A minibinder against an actinomycete AcrR family transcriptional regulator

Target sequence: MAAAAPCALPSLHTVFHGRDGLLAAVFERYGPVVDVEALAAAPPERLEDMVRGVQRAVVHAFAREPRVVPAIFADLLARPQGPGTRLLREAMPRVFSGISALLRPELAAGRVRPLPMPVLIQLIIGPPVVHMMTRPALEAALGEGLPPVEESLDHFAAAFLRAAAPGGAG

Starting binder sequence: GDDDDLDDEDEAALAAEFRARVLAILNDTADKFFKANKDIGDDEQPTLLEDLEDALLDKVKEFLKKNPKFAKFWN

Folding the sequences together gives this model.
Amino acid sequence: MAAAAPCALPSLHTVFHGRDGLLAAVFERYGPVVDVEALAAAPPERLEDMVRGVQRAVVHAFAREPRVVPAIFADLLARPQGPGTRLLREAMPRVFSGISALLRPELAAGRVRPLPMPVLIQLIIGPPVVHMMTRPALEAALGEGLPPVEESLDHFAAAFLRAAAPGGAG
Amino acid sequence: GDDDDLDDEDEAALAAEFRARVLAILNDTADKFFKANKDIGDDEQPTLLEDLEDALLDKVKEFLKKNPKFAKFWN
């Protein structure tokens, strides 16, 4: 007689894991995950357009609710075990997976240098995140000396291409 | 019997209904939270996520009290 060997299966009855999943569910709407996944599902043909698309997903997430990303940073610094850390733990794998899917063909074709994947991703999204997070303070301090967001993104994309595409150093 | 088959399909339908209704509550609560707090000063920024999380949790608990049939999907 074959014994039924019951396994501990993932709970099919649990839809939300209490407090921990609530912010992540809301922030799917406010974060870049949906836009990044959409971009990965219909990738731009040109590398520059892909980079700009990823950067736009970051900026668009900020525009939806400008207080969210600064609140995540504030919480990360103040509470290593707090909701900001939990949010990033839930969202970061999907964002990185989507951007990795965009970058893999470019790496395979030799259009992007074989730097470590996390480095490539951070080179694309880091400057837009820092720019948007600090922009209110910079606008107050610099006024007309600060380029518009779209012009800044153009400069960030060009810098990425010089750093990570063949011939950029030349 | 038919009760066994319907129980599995009924449970899946009930779980889907719970997910949809909770997501609607969460989105509505977040929208109202951000509208009510659009002038948050710098000294309130460090607690913004906790305050939002608390508001979301309160609304979900309120919903579950009124709809105990969904309680098994909440952990």

The site on this AcrR family regulator combined a loop carrying target Val15 and Phe16 with a hydrophobic helical surface that included target Leu22, Leu23, Val26, Tyr30 and Ala71. Target Arg19, Arg29, Arg67 and Arg79 added positive charge. The 75-residue binder covered it mainly with its first two helices and its C-terminal tail. All structures and binding effects described here were computed, not measured. Mutations, and any residues not labelled as the target's, belong to the binder.

The first candidate was A15V/L48Y/E50R. Ala15 in helix 1 had grazed target Val15, while in helix 2 Leu48 had rested on target Ala71 and Glu50 had formed a salt bridge with target Arg79. Predicted binding was reduced relative to the start. Val15 reached target Pro10 and Tyr48 added contact with target Arg67, but Arg50 put a positive charge beside target Arg79. That switch from attraction to repulsion was the likeliest cost.

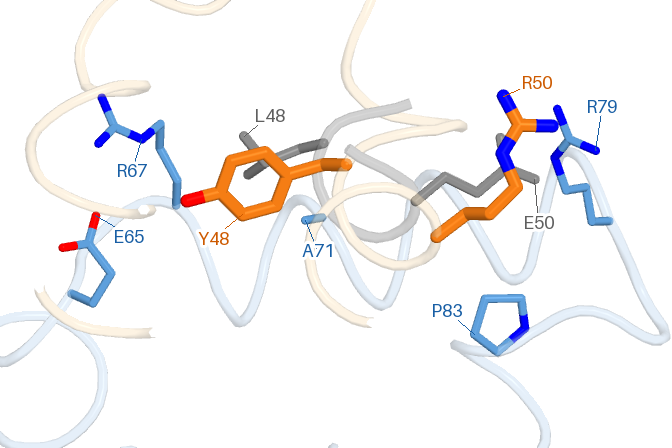
L48Y and E50R near target Arg67, Ala71 and Arg79, with old side chains gray, new ones orange and target residues blue. Here and below, any dashes link polar atoms that lie close in one sampled model; the description keeps to bonds found in a majority of the models.

In Q45L/P46V/K72R, the replaced Gln45 had hydrogen-bonded to the backbone of target Arg67, Pro46 had made a backbone hydrogen bond to target Arg79, and Lys72 had brushed target His13. The set was predicted to be neutral and was not kept. Leu45 lay against target Pro70 and Ala71, Val46 preserved the backbone bond, and Arg72 found no steady partner. New packing may have offset the lost polar contact.

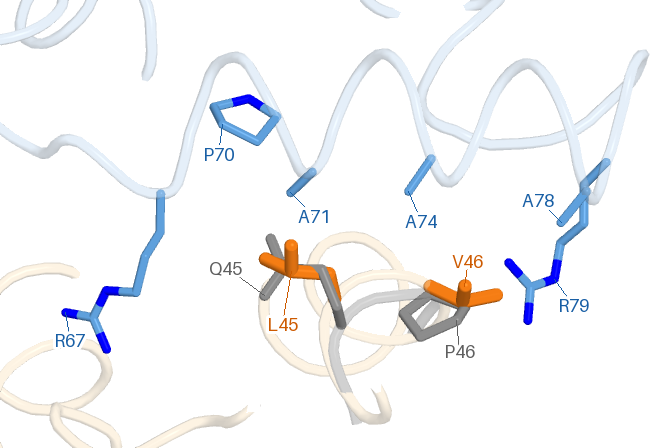
Q45L and P46V beside target Arg67, Pro70, Ala71 and Arg79.

L26A/L48Y/K72R altered Leu26, which had sat on target Leu22 and Val26 from helix 1, along with Leu48 by target Ala71 and Lys72 by target His13. This candidate was predicted to bind worse than the start. Tyr48 again reached target Arg67, but Ala26 hardly met the leucine's former partners, suggesting that a methyl group left this hydrophobic patch underfilled.

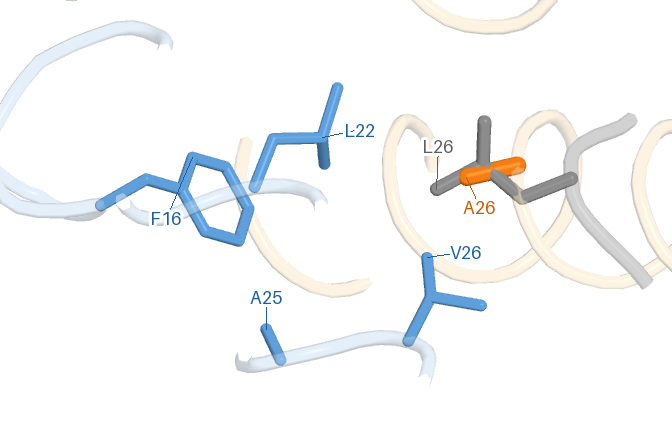
L26A facing target Leu22 and Val26.

Next came Q45L/E53A/W74Y. Gln45 had contacted target Arg67 and Ala71, Glu53 in helix 2 had formed salt bridges with target Arg19 and Arg86, and Trp74 in the tail had covered target Phe16, Gly18 and Leu22. Predicted binding was improved, and this became the current lead. Tyr74 kept the aromatic packing and added a hydrogen bond to the backbone of target Arg19. Leu45 touched target Ala71, and Ala53 still met target Arg19 and Leu23, while Glu50 picked up a salt bridge to target Arg19. The new polar contacts may have outweighed those lost, though no mutation was tested alone.

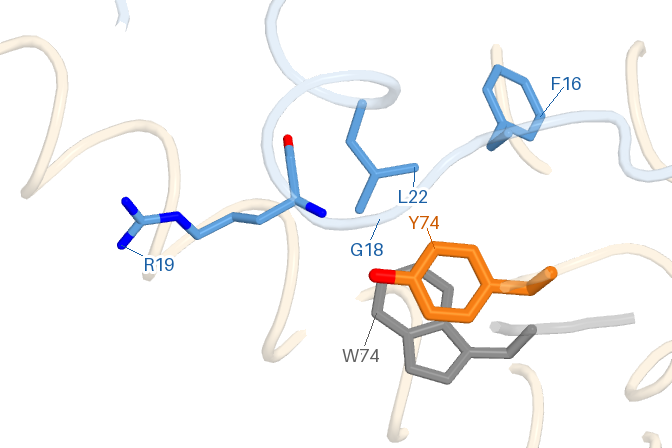
W74Y among target Phe16, Gly18, Arg19 and Leu22.

L45M/E50R/D54P changed helix 2 of the new lead, where Leu45 had touched target Ala71 and both Glu50 and Asp54 had paired with target Arg19. The modelled interaction got much weaker, and the binder could not be placed reliably. Removing both acidic partners of that arginine was a plausible cause, as was putting proline, which lacks a backbone NH, inside a helix.

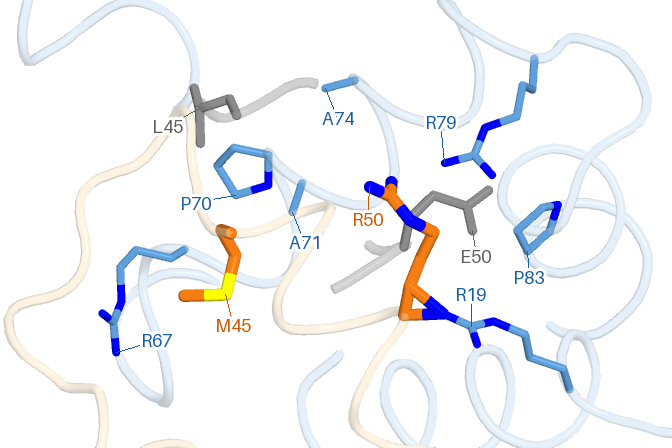
E50R and L45M with target Arg19, Ala71 and Arg79.

A15P/A30I/D42T replaced Ala15, in faint contact with target Val15, Ala30, against target Tyr30, and Asp42, which had no regular partner. The combination was computed to be strongly unfavorable. Ile30 touched target Val26 and Tyr30, but nearby Phe34 lost its contact with that tyrosine, and Pro15 and Thr42 gained nothing. Crowding at position 30 or distortion of helix 1 by proline could have been responsible.

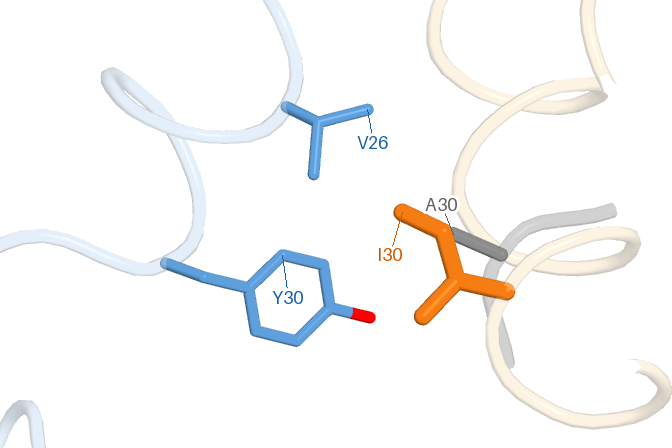
A30I next to target Val26 and Tyr30.

P46V/L56Q/N75R involved the backbone hydrogen bonds from Pro46 to target Arg79 and from Asn75 to target Phe16, plus the seat of Leu56 on target Leu22, Leu23 and Val26. Predicted binding was greatly reduced, with no dependable model of the complex. Since P46V had appeared in a neutral set, suspicion fell more on the others, especially a polar glutamine facing a hydrophobic surface.

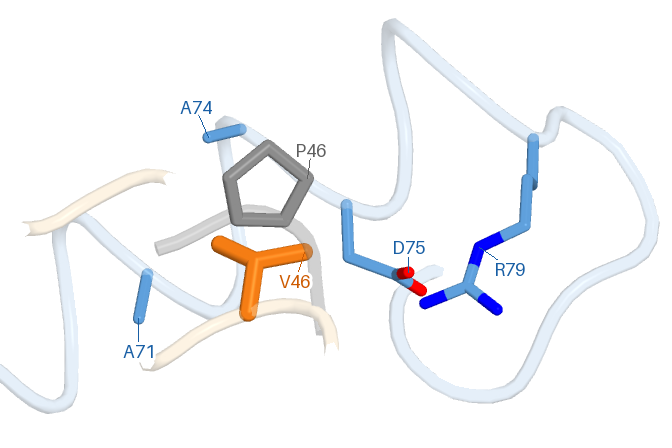
P46V near target Ala74, Asp75 and Arg79.

Before L23Y/D31G/L56Y, the binder's Leu23 had touched target Phe16, Asp31 had bonded to target Arg29 and Tyr30, and Leu56 had occupied the patch around target Val26. The candidate was predicted to bind far worse, and its position on the target was uncertain. The tyrosines may have been too bulky, while glycine removed a charged contact and probably loosened helix 1.

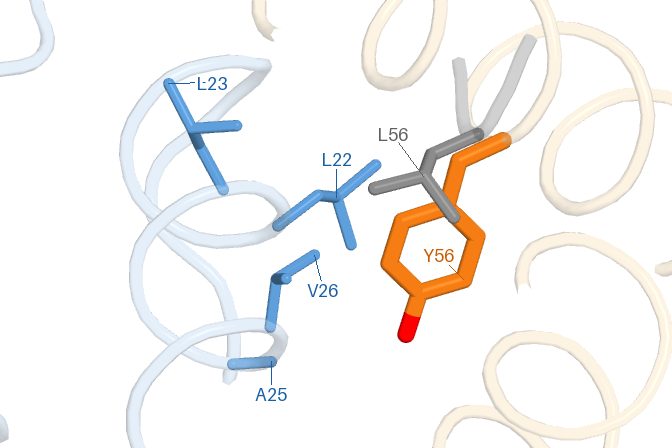
L56Y with target Leu22, Leu23 and Val26.

F18S/A30S/E50T put small hydroxyl side chains where Phe18 had covered target Val15 and Phe16, Ala30 had met target Tyr30, and Glu50 had paired with target Arg19. It was predicted to be highly deleterious. No trustworthy arrangement emerged, so the loss of aromatic packing and of a salt bridge was only a chemical inference.

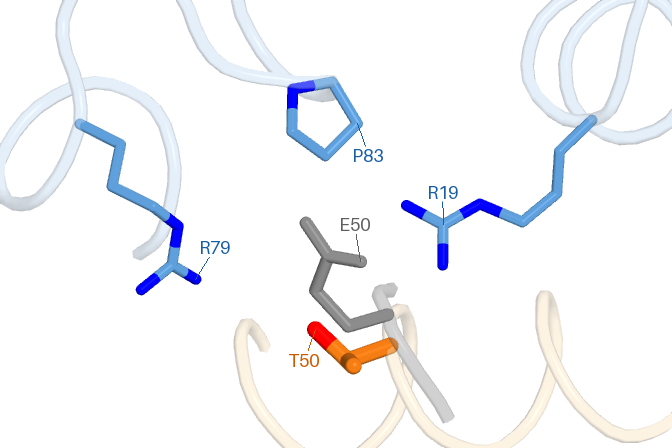
E50T near target Arg19, Arg79 and Pro83, with the variant laid onto the earlier design's pose.

E50Y/L57V/F73L acted on Glu50, paired with target Arg19, Leu57, against target Arg19 and Leu22, and Phe73 in helix 3, which had lain on target His13 and Val15 and made backbone hydrogen bonds with target Val15 and Phe16. The modelled interaction became far weaker. Tyr50 met target Leu23 and Pro83 but could not form the salt bridge, Val57 left target Leu22, and Leu73 shifted to target Ser11 and Thr14. The binder appeared to have slipped, losing its backbone pairing with the target's loop.

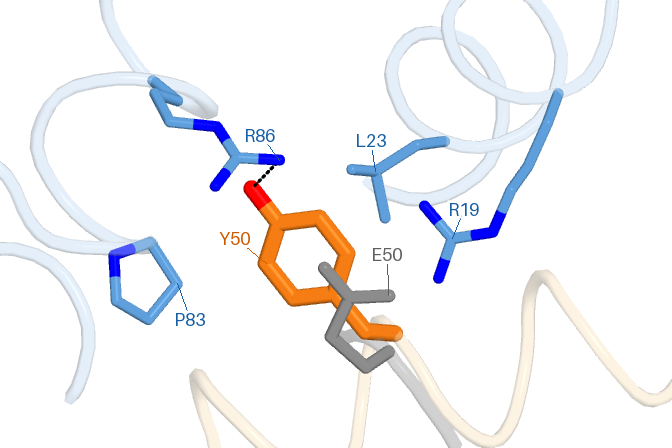
E50Y near target Arg19, Leu23 and Pro83, with the old binder laid onto the new pose.

In F18M/F34M/T47A, methionines replaced Phe18, on target Val15 and Phe16, and Phe34, on target Tyr30, Glu65 and Val68, while Thr47 had only skimmed target Arg79. Predicted binding was sharply reduced. Met18 touched target Leu12 and Phe16, but Met34 scarcely reached the ring's former neighbors and Ala47 stayed peripheral. A flexible chain probably could not stand in for the broad face of phenylalanine.

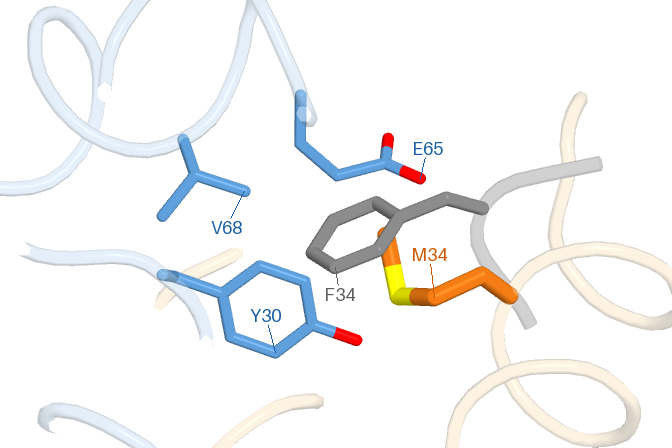
F34M beside target Tyr30, Glu65 and Val68.

L26K/A30L/I40M changed Leu26, on target Leu22 and Val26, Ala30, on target Tyr30, and the loop residue Ile40, which had a backbone hydrogen bond to target Arg67. The result was computed to be very unfavorable, and no clear binding geometry was found. Lysine would have brought charge onto a nonpolar patch, and leucine may have been too large for position 30.

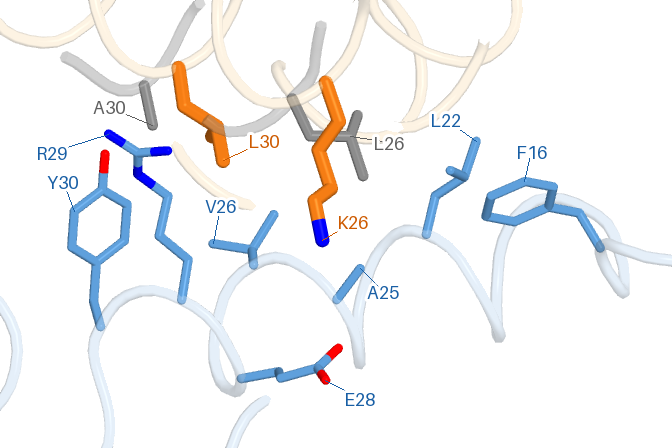
L26K and A30L with target Leu22, Val26 and Tyr30.

L26A/A53E/Y74F shortened the same Leu26, restored glutamate where Ala53 had met target Arg19 and Leu23, and removed the hydroxyl of Tyr74, a residue bonded to the backbone of target Arg19. It was predicted to bind worse than the current lead. Glu53 regained its salt bridges, but Glu50 lost its own, hinting that the two competed for target Arg19. Phe74 lacked the hydrogen bond, and both it and Ala26 lost target Leu22, so several losses may have contributed.

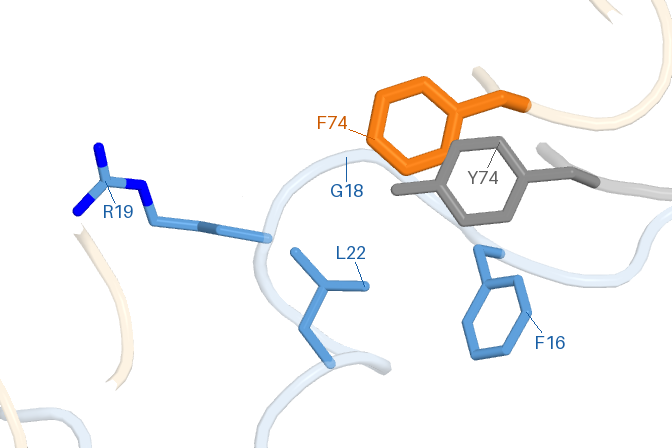
Y74F among target Phe16, Gly18, Arg19 and Leu22.

F18Y/L45R/F73L altered Phe18 and Phe73, both against the loop around target Val15, and Leu45 on target Ala71. These mutations were predicted to be deleterious. Tyr18 kept its packing and added target Ser11, but Arg45 had no lasting contact and Leu73 almost none. Neighboring Tyr74 also lost contacts, suggesting that Phe73 had helped to position the tail.

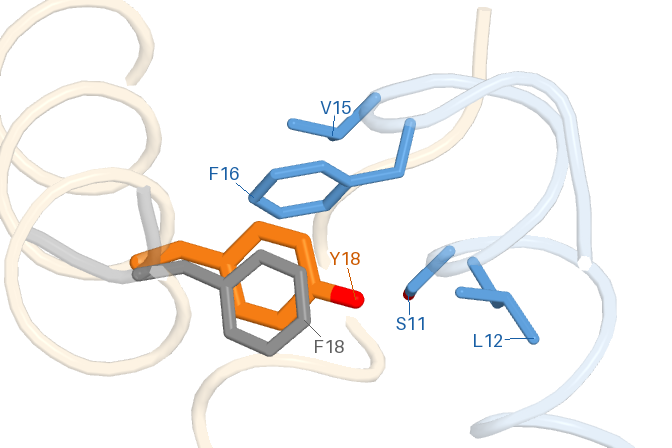
F18Y near target Ser11, Val15 and Phe16.

L26I/D31E/L48Y replaced Leu26, on target Leu22 and Val26, Asp31, bonded to target Arg29 and Tyr30, and Leu48, on target Ala71. The modelled interaction got stronger, making this the current lead. Ile26 retained target Val26, Glu31 kept the salt bridge to target Arg29 without the hydrogen bond, and Tyr48 spanned target Arg67 and Ala71. Elsewhere, Ala30 gained target Val26, Leu45 gained target Pro70, and Tyr74 bonded to the backbone of target Gly18. Because L48Y had also appeared in two unfavorable sets, the gain may have reflected a better overall fit, and no single mutation could be credited.

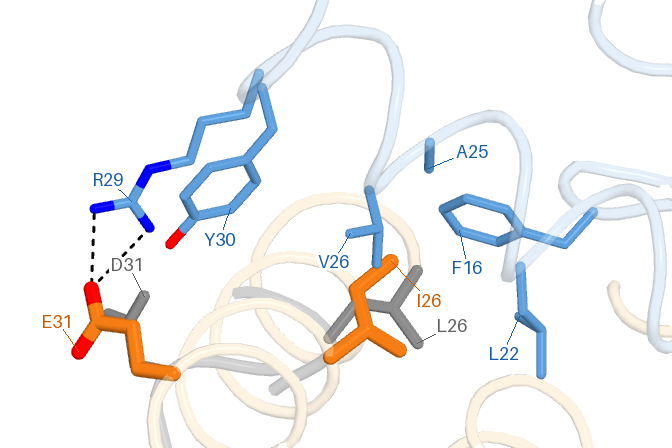
L26I and D31E facing target Leu22, Val26, Arg29 and Tyr30.

N27P/A53G/D54V changed Asn27, against target Arg29, Ala53, on target Arg19 and Leu23, and Asp54, paired with target Arg19. Predicted binding was reduced. The new residues made only glancing contact, and both Glu50 and position 54 lost their salt bridges to target Arg19. Proline and glycine may also have destabilized their helices.

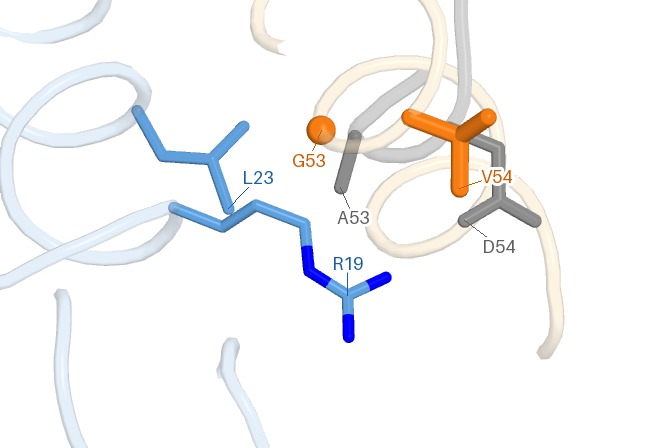
A53G and D54V beside target Arg19 and Leu23.

The best design carried Q45L/E53A/W74Y together with L26I/D31E/L48Y. It was predicted to bind far better than the start, and its interface was modelled with confidence.

Final binder sequence: GDDDDLDDEDEAALAAEFRARVLAIINDTAEKFFKANKDIGDDELPTYLEDLADALLDKVKEFLKKNPKFAKFYN

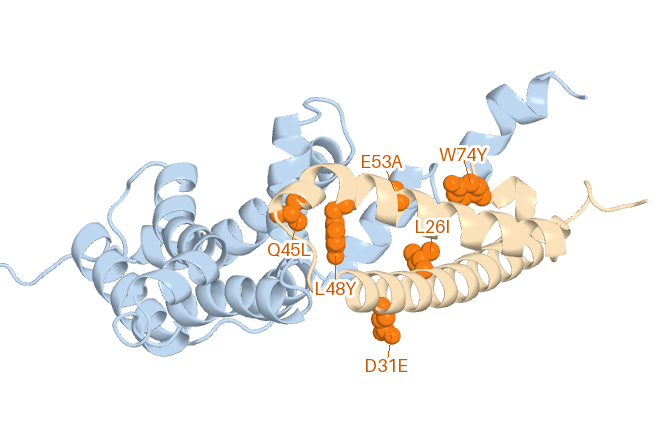
The whole final complex, with the target pale blue, the binder pale orange and side chains that differ from the start as orange spheres.

Overall, the predictions favored a hydrophobic center, with Ile26 and Leu56 on target Val26 and Leu49 on target Ala71 and Ile72, flanked by aromatic rings. Phe18 and Phe73 held the target's loop, Phe34 covered target Tyr30 and Val68, and Tyr74 combined packing with hydrogen bonds to the target's backbone. Leu45 and Tyr48 suited the surface around target Arg67 and Ala71, and alanine fitted positions 30 and 53. Acidic side chains were favored at position 31 for target Arg29 and at 50 and 54 for target Arg19. Although mutations were only tested in groups, the predictions argued against positive charge at 26, 45 or 50, shrinking position 26, polar or bulky replacements at 56, removing the aromatic rings, and adding proline or glycine within the helices.